Editing a nanobody against a PTS EIIA type-4 domain

The starting design was a 113-residue nanobody (VHH) that the modelling could not place on its target with any certainty. That target was a PTS EIIA type-4 domain-containing protein from Lactobacillaceae, possibly just one domain of it. All structures and binding effects here are computed estimates that would still need testing at the bench.

Target: MIGIIITGHGHFATGIQSTIKLLSGDQDKLIAIDFEEGMTADQLQERFKTAVSDLGEITGLAFFTDIPGGTPFNQAVMYKTAHDAVTVLSGTNVSMIMEVLFQRELNVDQFEQAAITAGQSGVVAFKQTERQTPDDDEDGI

Starting design: DVQLQASGGGSVQAGGSLRLSCVASQNVSNFLTVGWYRQVPGSQRERVALIYRTRIRYAGSVEGRFTISRDNAKNSIYLQMNNLKPEDSAVYYCRALLNEVYWGQGTQVTVSS

Backbone model:
Amino acid sequence: MIGIIITGHGHFATGIQSTIKLLSGDQDKLIAIDFEEGMTADQLQERFKTAVSDLGEITGLAFFTDIPGGTPFNQAVMYKTAHDAVTVLSGTNVSMIMEVLFQRELNVDQFEQAAITAGQSGVVAFKQTERQTPDDDEDGI
Amino acid sequence: DVQLQASGGGSVQAGGSLRLSCVASQNVSNFLTVGWYRQVPGSQRERVALIYRTRIRYAGSVEGRFTISRDNAKNSIYLQMNNLKPEDSAVYYCRALLNEVYWGQGTQVTVSS
């Protein structure tokens, strides 16, 4: 199955992981890595290497990051350039991860596209359907 | 407050079938997730099947043999278990998430060779 690393600034990663655990219970081969105040890019990269080892046997690796171009994203991209079967995603929300938890047997390209599609579908605003008012509604003018 | 009552467990020969039921005290369409988990003594509960929105996920060890479903009219969640194996022996628990996680009391499944 595809292994998952969630990573982002502050407690983004553990926050997302806590929601995933609540919604679906514990998840195999899913590790959260927070990029906290005082951590260096090199320390984060060492955390990625340890996490990949802890994931065990995987058919691919997906990084879910918070912000494009941030340190977690840039370090994940550096990891991808050195390894096969890696995708790096950003703008992560709960819908993105919850969808692809059901599709971890896909290849990384298919998994990436499913994650992007689900994440975009999960970004909505509430719209109240407006009832059509009677024509003479303001007749009591 | 949510109450879940699991039933349908029993003893069966390998290759047999069982259907587990979980009756909720409120409408099951209100739950964000519903699922079945199982536990053997000395181990953590493991997810067997989960429904999230329209998506269903099975543990690899049961895929193709087990089917989870729900019936909103009966406030019920089901697990159809076919081609049972001795490794499927466990206490089975239904789980639901609304405002928090709720668990059923469990039902024993015993599969003999």

Each variant carried one edit to the nanobody and was compared with the parent, meaning the best design up to that point. Numbering runs sequentially along each chain and follows no antibody scheme.

1. Changing threonine 33 to tyrosine, in CDR1, made predicted binding weaker. The edit swapped a small hydroxyl-bearing side chain for a large aromatic one. Neither version settled into a reliable position on the target, so there were no contacts to explain the drop. The starting design remained the parent.

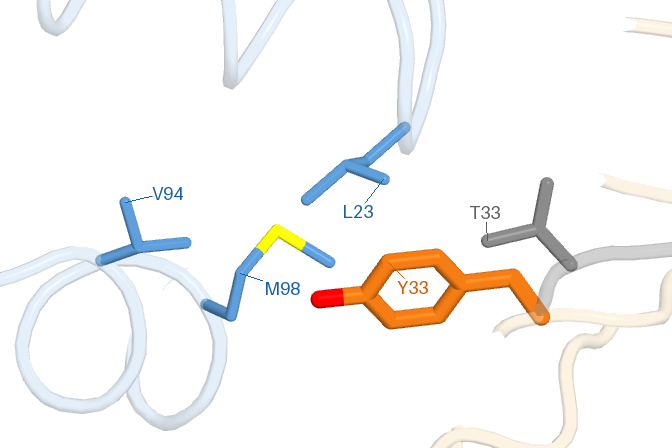
Threonine 33 to tyrosine near target Leu23, Val94 and Met98, with the old side chain gray, the new one orange and target residues blue. In every panel, a dashed line is a polar contact in that particular model; the discussion ignores those that don't recur across predictions.

2. With arginine 57 changed to threonine, in CDR2, the computed verdict was impaired binding. A long, positively charged side chain gave way to a short polar one, but placement was again too uncertain to say why that hurt. Arg57 stayed.

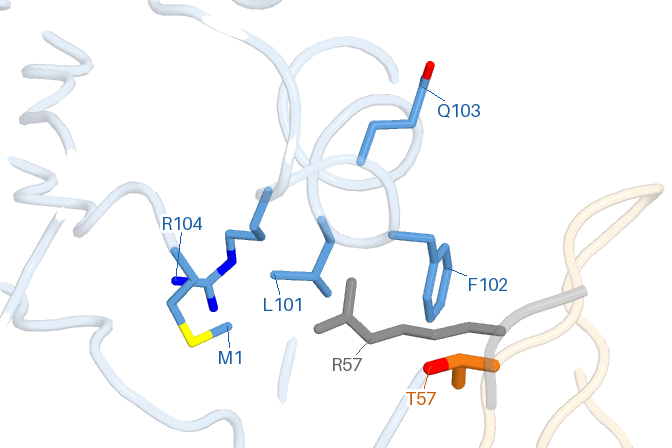
Arginine 57 to threonine, with target Met1, Leu101, Phe102, Gln103 and Arg104.

3. Arginine 57 to phenylalanine was expected to strengthen the complex. Where the parent had no dependable placement, this variant docked with Phe57 lying against the target's Met98, Glu99 and Phe102. Methionine and phenylalanine are good partners for an aromatic ring, so the edit probably supplied a hydrophobic anchor that neither arginine nor threonine could. This variant became the parent.

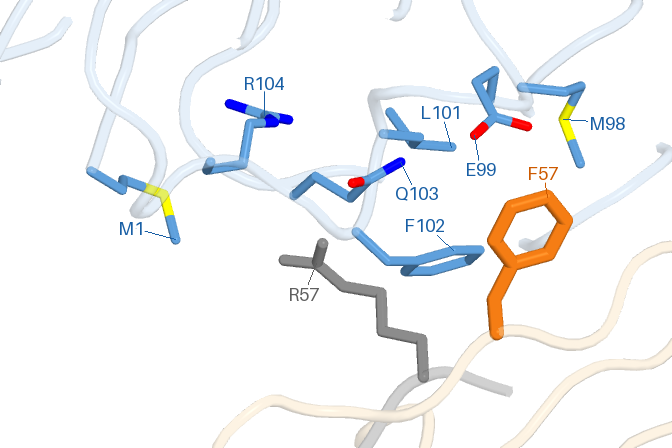
Arginine 57 to phenylalanine, with target residues including Met98, Glu99 and Phe102.

4. For threonine 33 to aspartate, the predicted outcome was a large loss of affinity. In the now docked parent, Thr33 hydrogen-bonded to the backbone of target Leu23 and also nestled against that residue. With aspartate, the nanobody no longer had a clear position. Threonine offers both a hydroxyl and a methyl group, and my reading is that the spot suited this compact combination better than a charged carboxylate or the earlier bulky tyrosine. Thr33 was kept.

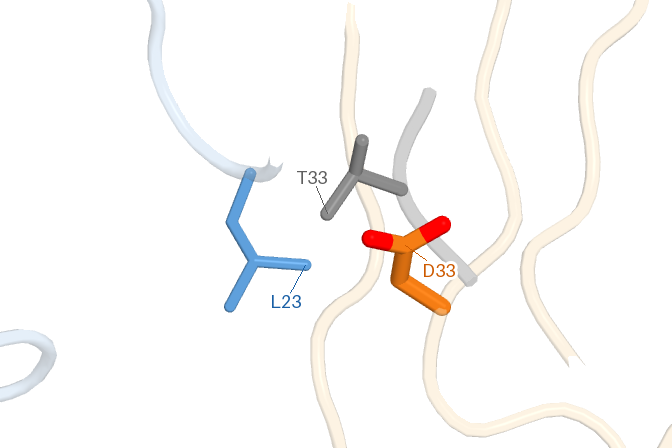
Threonine 33 to aspartate, beside target Leu23.

5. Arginine 95 to histidine, in CDR3, was likely a major setback. The nanobody's Arg95 had hydrogen-bonded to the backbone of target Leu22 and Leu23, whereas the histidine variant could not be placed reliably. Those target residues lie near the end of a helix, where backbone carbonyls tend to be available to donors. Histidine probably lacked the reach and the positive charge to serve them, and the edit was dropped.

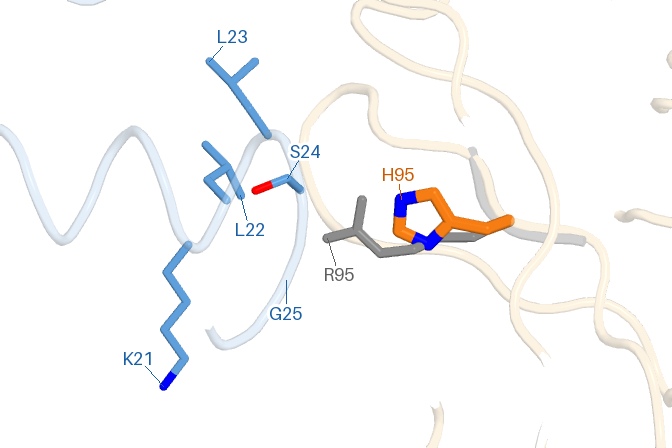
Arginine 95 to histidine, with the variant laid onto the earlier design's pose and target Lys21 through Gly25 drawn.

6. Given arginine 95 to threonine, the model expected greatly diminished binding. The same backbone bonds to target Leu22 and Leu23 were at stake, and again no trustworthy complex emerged. Both shorter replacements had fared badly, which suggested that simply being polar was not enough here. Arg95 stayed.

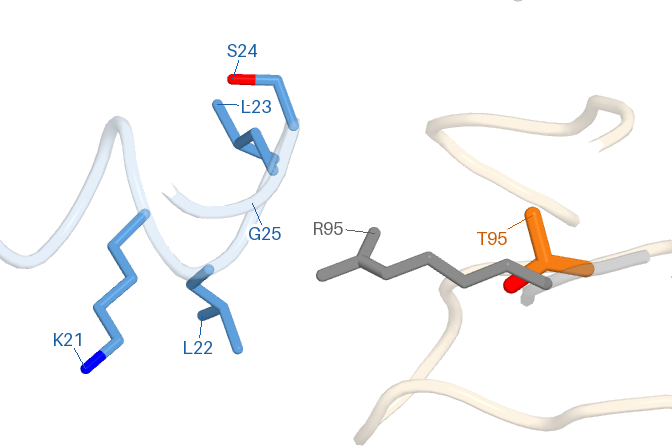
Arginine 95 to threonine, with target Lys21, Leu22, Leu23, Ser24 and Gly25.

7. Changing valine 101 to serine, in CDR3, made predicted binding much weaker. Val101 had only grazed target Leu22, yet the serine variant lost its defined placement. So light a contact does not explain so large an effect. Valine favors extended backbone and may have helped hold CDR3 in shape, but that is a guess. The parent stood.

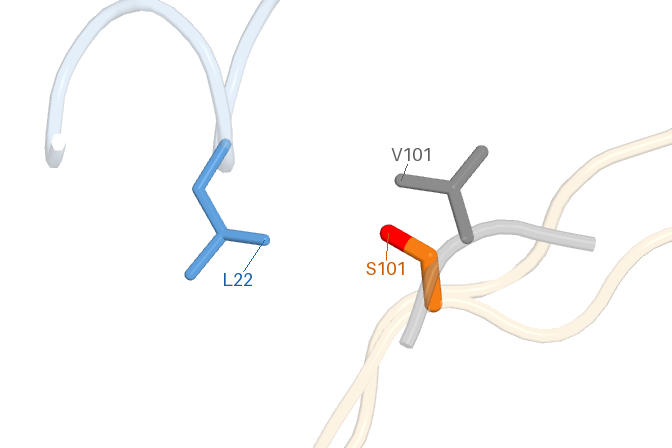
Valine 101 to serine, beside target Leu22.

8. When leucine 50 to tyrosine was introduced in CDR2, the computed verdict was impairment. Leu50 had rested against target Ser24 and Phe102, bridging two separate stretches of the target chain. The tyrosine variant gave no dependable docking, perhaps because a longer, rigid ring with a polar tip fitted that space poorly. It was set aside.

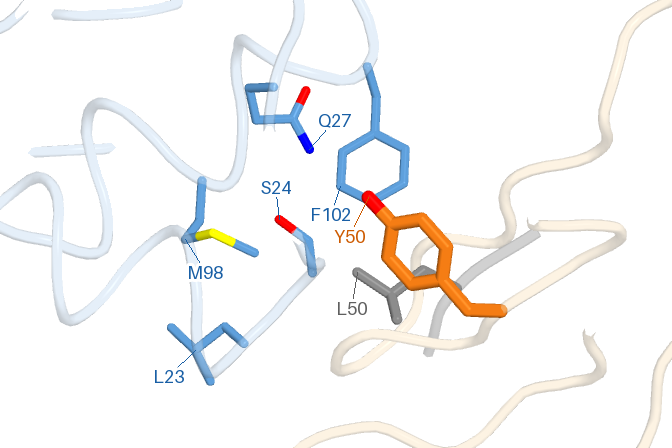
Leucine 50 to tyrosine, with target Leu23, Ser24, Gln27, Met98 and Phe102.

9. Leucine 50 to valine was expected to weaken the complex severely. Here too, the parent's contacts with target Ser24 and Phe102 gave way to an uncertain placement. Valine is still hydrophobic, but it is shorter and branches closer to the backbone. Taken with the tyrosine result, this pointed to a position sensitive to size and shape, and Leu50 was retained.

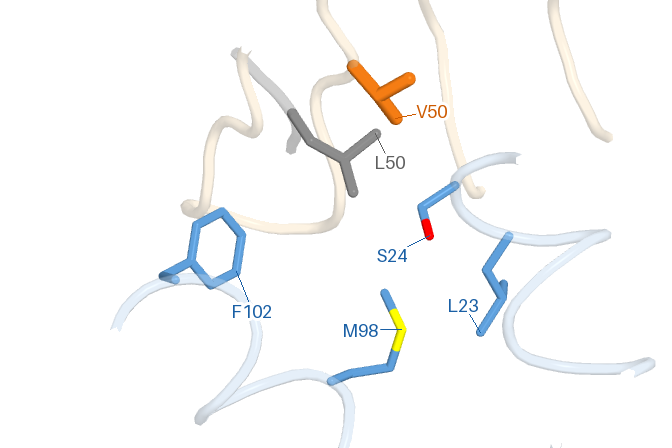
Leucine 50 to valine, with target Leu23, Ser24, Met98 and Phe102.

10. For leucine 97 to serine, in CDR3, the predicted outcome was a gain of affinity. Leu97 had touched target Leu22 and Leu23, while Ser97 touched only Leu22. Elsewhere, the nanobody's Arg53 gained a hydrogen bond to target Ser95, and its Arg95 came up against target Ser24. Framework Arg47 lost its contact and backbone hydrogen bond with target Ser24, along with its hydrogen bond to target Gln27. The smaller side chain may have let the whole nanobody seat itself differently, though the contacts do not show which shift mattered. Ser97 was carried forward.

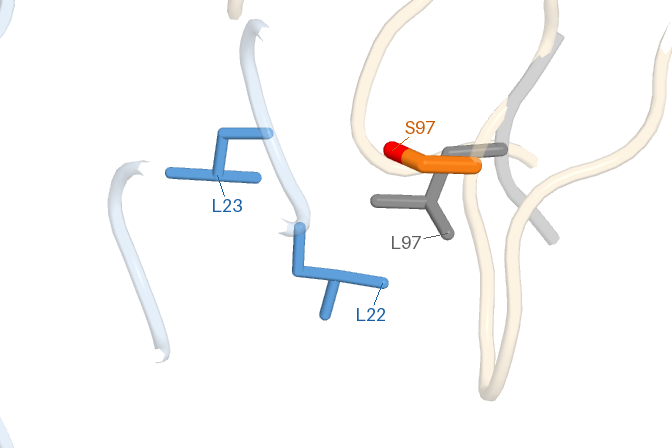
Leucine 97 to serine, with target Leu22 and Leu23.

11. Tyrosine 52 to tryptophan, in CDR2, was likely an improvement. Tyr52 had lain against target Leu23 and Met98, and Trp52 kept both while also reaching Val94. These residues form a nonpolar patch across two helices, and the broader indole ring plausibly covered more of it. This variant became the parent, carrying Phe57 and Ser97 as well.

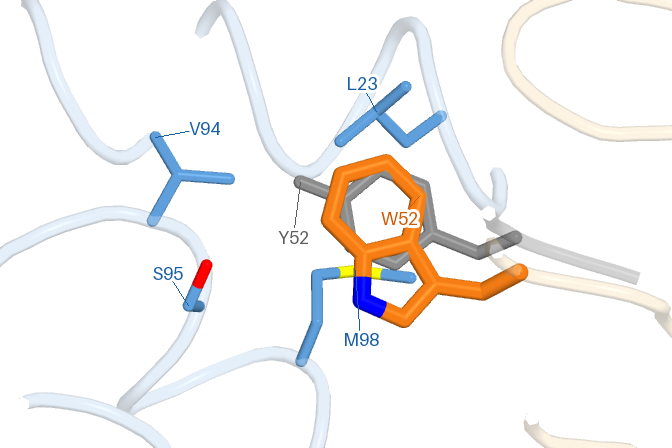
Tyrosine 52 to tryptophan, with target Leu23, Val94, Ser95 and Met98.

12. Given glutamate 100 to lysine, in CDR3, the model expected essentially unaltered binding. Either side chain merely brushed target Leu22. Since reversing the charge made so little difference, the position probably sat at the rim of the interface without a charged partner. The parent kept Glu100.

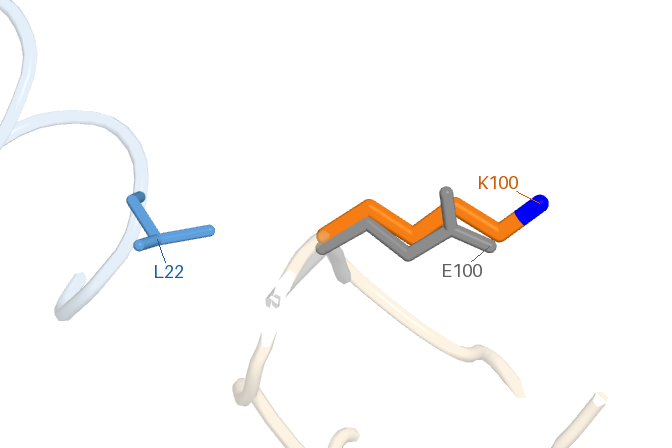
Glutamate 100 to lysine, beside target Leu22.

13. Changing phenylalanine 57 to glutamine made predicted binding much weaker. In this parent, Phe57 leaned on target Phe102 alone. Gln57 kept that contact and even added a hydrogen bond to the backbone of target Met98. An amide must shed water to make such a bond, and the return apparently fell well short of what one aromatic ring gained against another. Phe57 stayed.

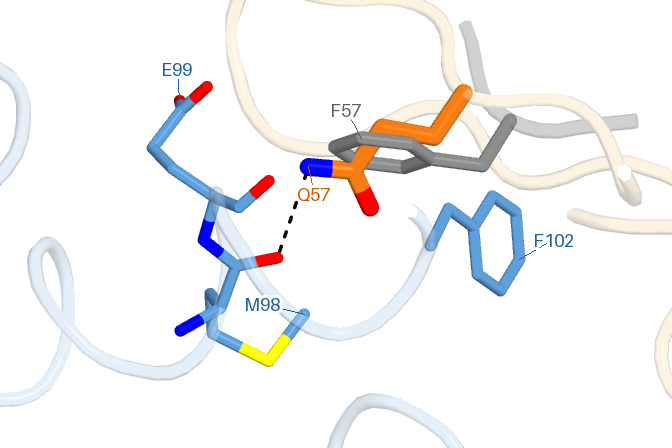
Phenylalanine 57 to glutamine, with target Met98, Glu99 and Phe102.

14. With leucine 32 changed to isoleucine, in CDR1, the computed verdict was impaired binding. Both isomers sat against target Leu23, so the contacts did not account for the difference. Moving the branch nearer the backbone may have disturbed the fit or the loop. The edit was not kept.

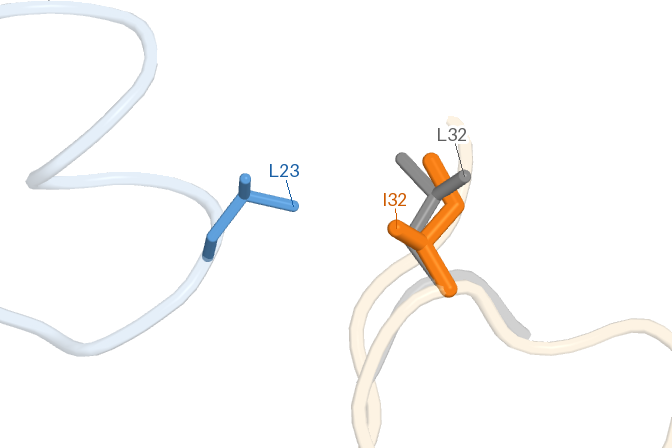
Leucine 32 to isoleucine, beside target Leu23.

15. Leucine 98 to valine, in CDR3, was expected to weaken the complex. The position had only marginal contact with target Leu22 before and after, and the neighboring Ser97 actually gained a hydrogen bond to the backbone of that residue. Nothing in these contacts explained the loss, though an effect on loop shape was possible. The nanobody kept Leu98.

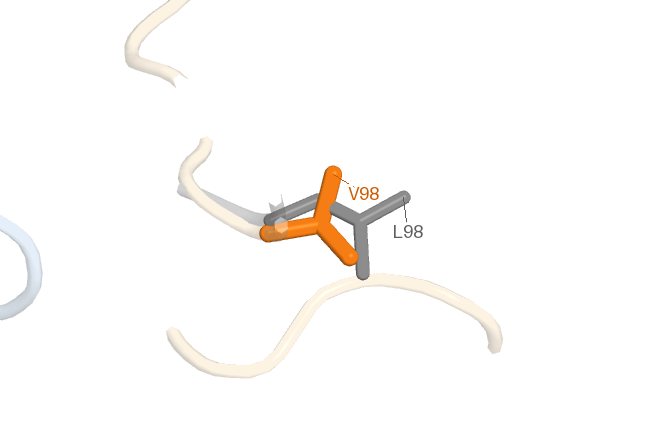
Leucine 98 to valine, with no target residue close enough to be drawn.

16. For phenylalanine 57 to asparagine, the predicted outcome was a large loss of affinity. Asn57 still touched target Phe102, as Phe57 had, but offered it a small polar amide in place of a ring. Arginine, threonine, glutamine and asparagine had now all fared worse than phenylalanine, directly or by way of a parent, which suggested a need for broad nonpolar surface here. The parent was unchanged.

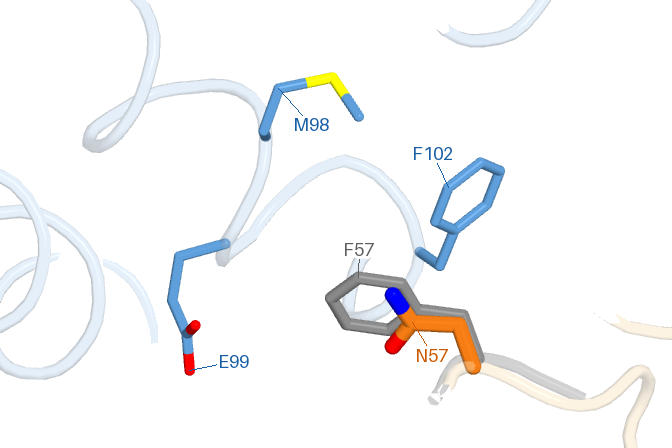
Phenylalanine 57 to asparagine, with target Met98, Glu99 and Phe102.

The best design overall was variant 11, which combined arginine 57 to phenylalanine, leucine 97 to serine and tyrosine 52 to tryptophan. Its predicted binding was far better than the starting design's, and its interface was modelled with confidence.

Final design: DVQLQASGGGSVQAGGSLRLSCVASQNVSNFLTVGWYRQVPGSQRERVALIWRTRIFYAGSVEGRFTISRDNAKNSIYLQMNNLKPEDSAVYYCRASLNEVYWGQGTQVTVSS

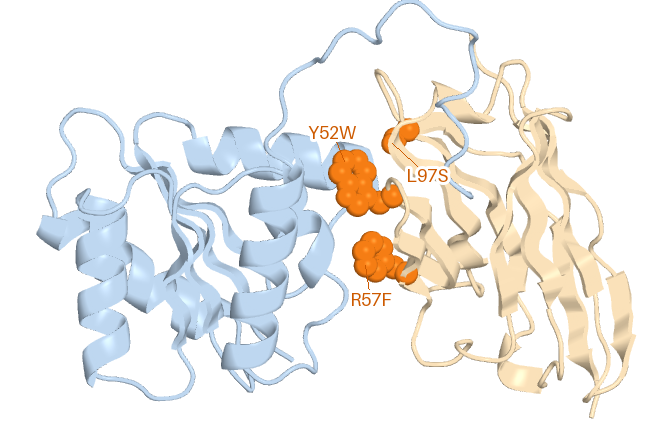
The final complex, with the target pale blue, the nanobody pale orange and the side chains that differ from the start as orange spheres.

Against this target, the predictions favor nonpolar cover over Leu23, Val94, Met98 and Phe102. On the nanobody, that meant a broad aromatic at 52, phenylalanine at 57, and leucine at 32 and 50. They also favor hydrogen bonds to the target backbone from Lys21 to Ser24. In the final design, Arg95 bonded to Lys21, Leu22 and Leu23, Thr33 to Leu23, and framework Tyr37 to Ser24. The nanobody's Arg55 added a salt bridge to target Glu99 and its Arg47 rested on target Phe102, although positions 37, 47 and 55 were never edited.

Beside target Leu22, the predictions favor a small serine at nanobody position 97 and valine at 101, while either charge was tolerated at 100. They argue against polar side chains at 57, shorter ones at 95, bulk or negative charge at 33, and serine at 101. They also argue against tyrosine at 50, and against trading the leucines at 32, 50 or 98 for beta-branched residues, however conservative those swaps look.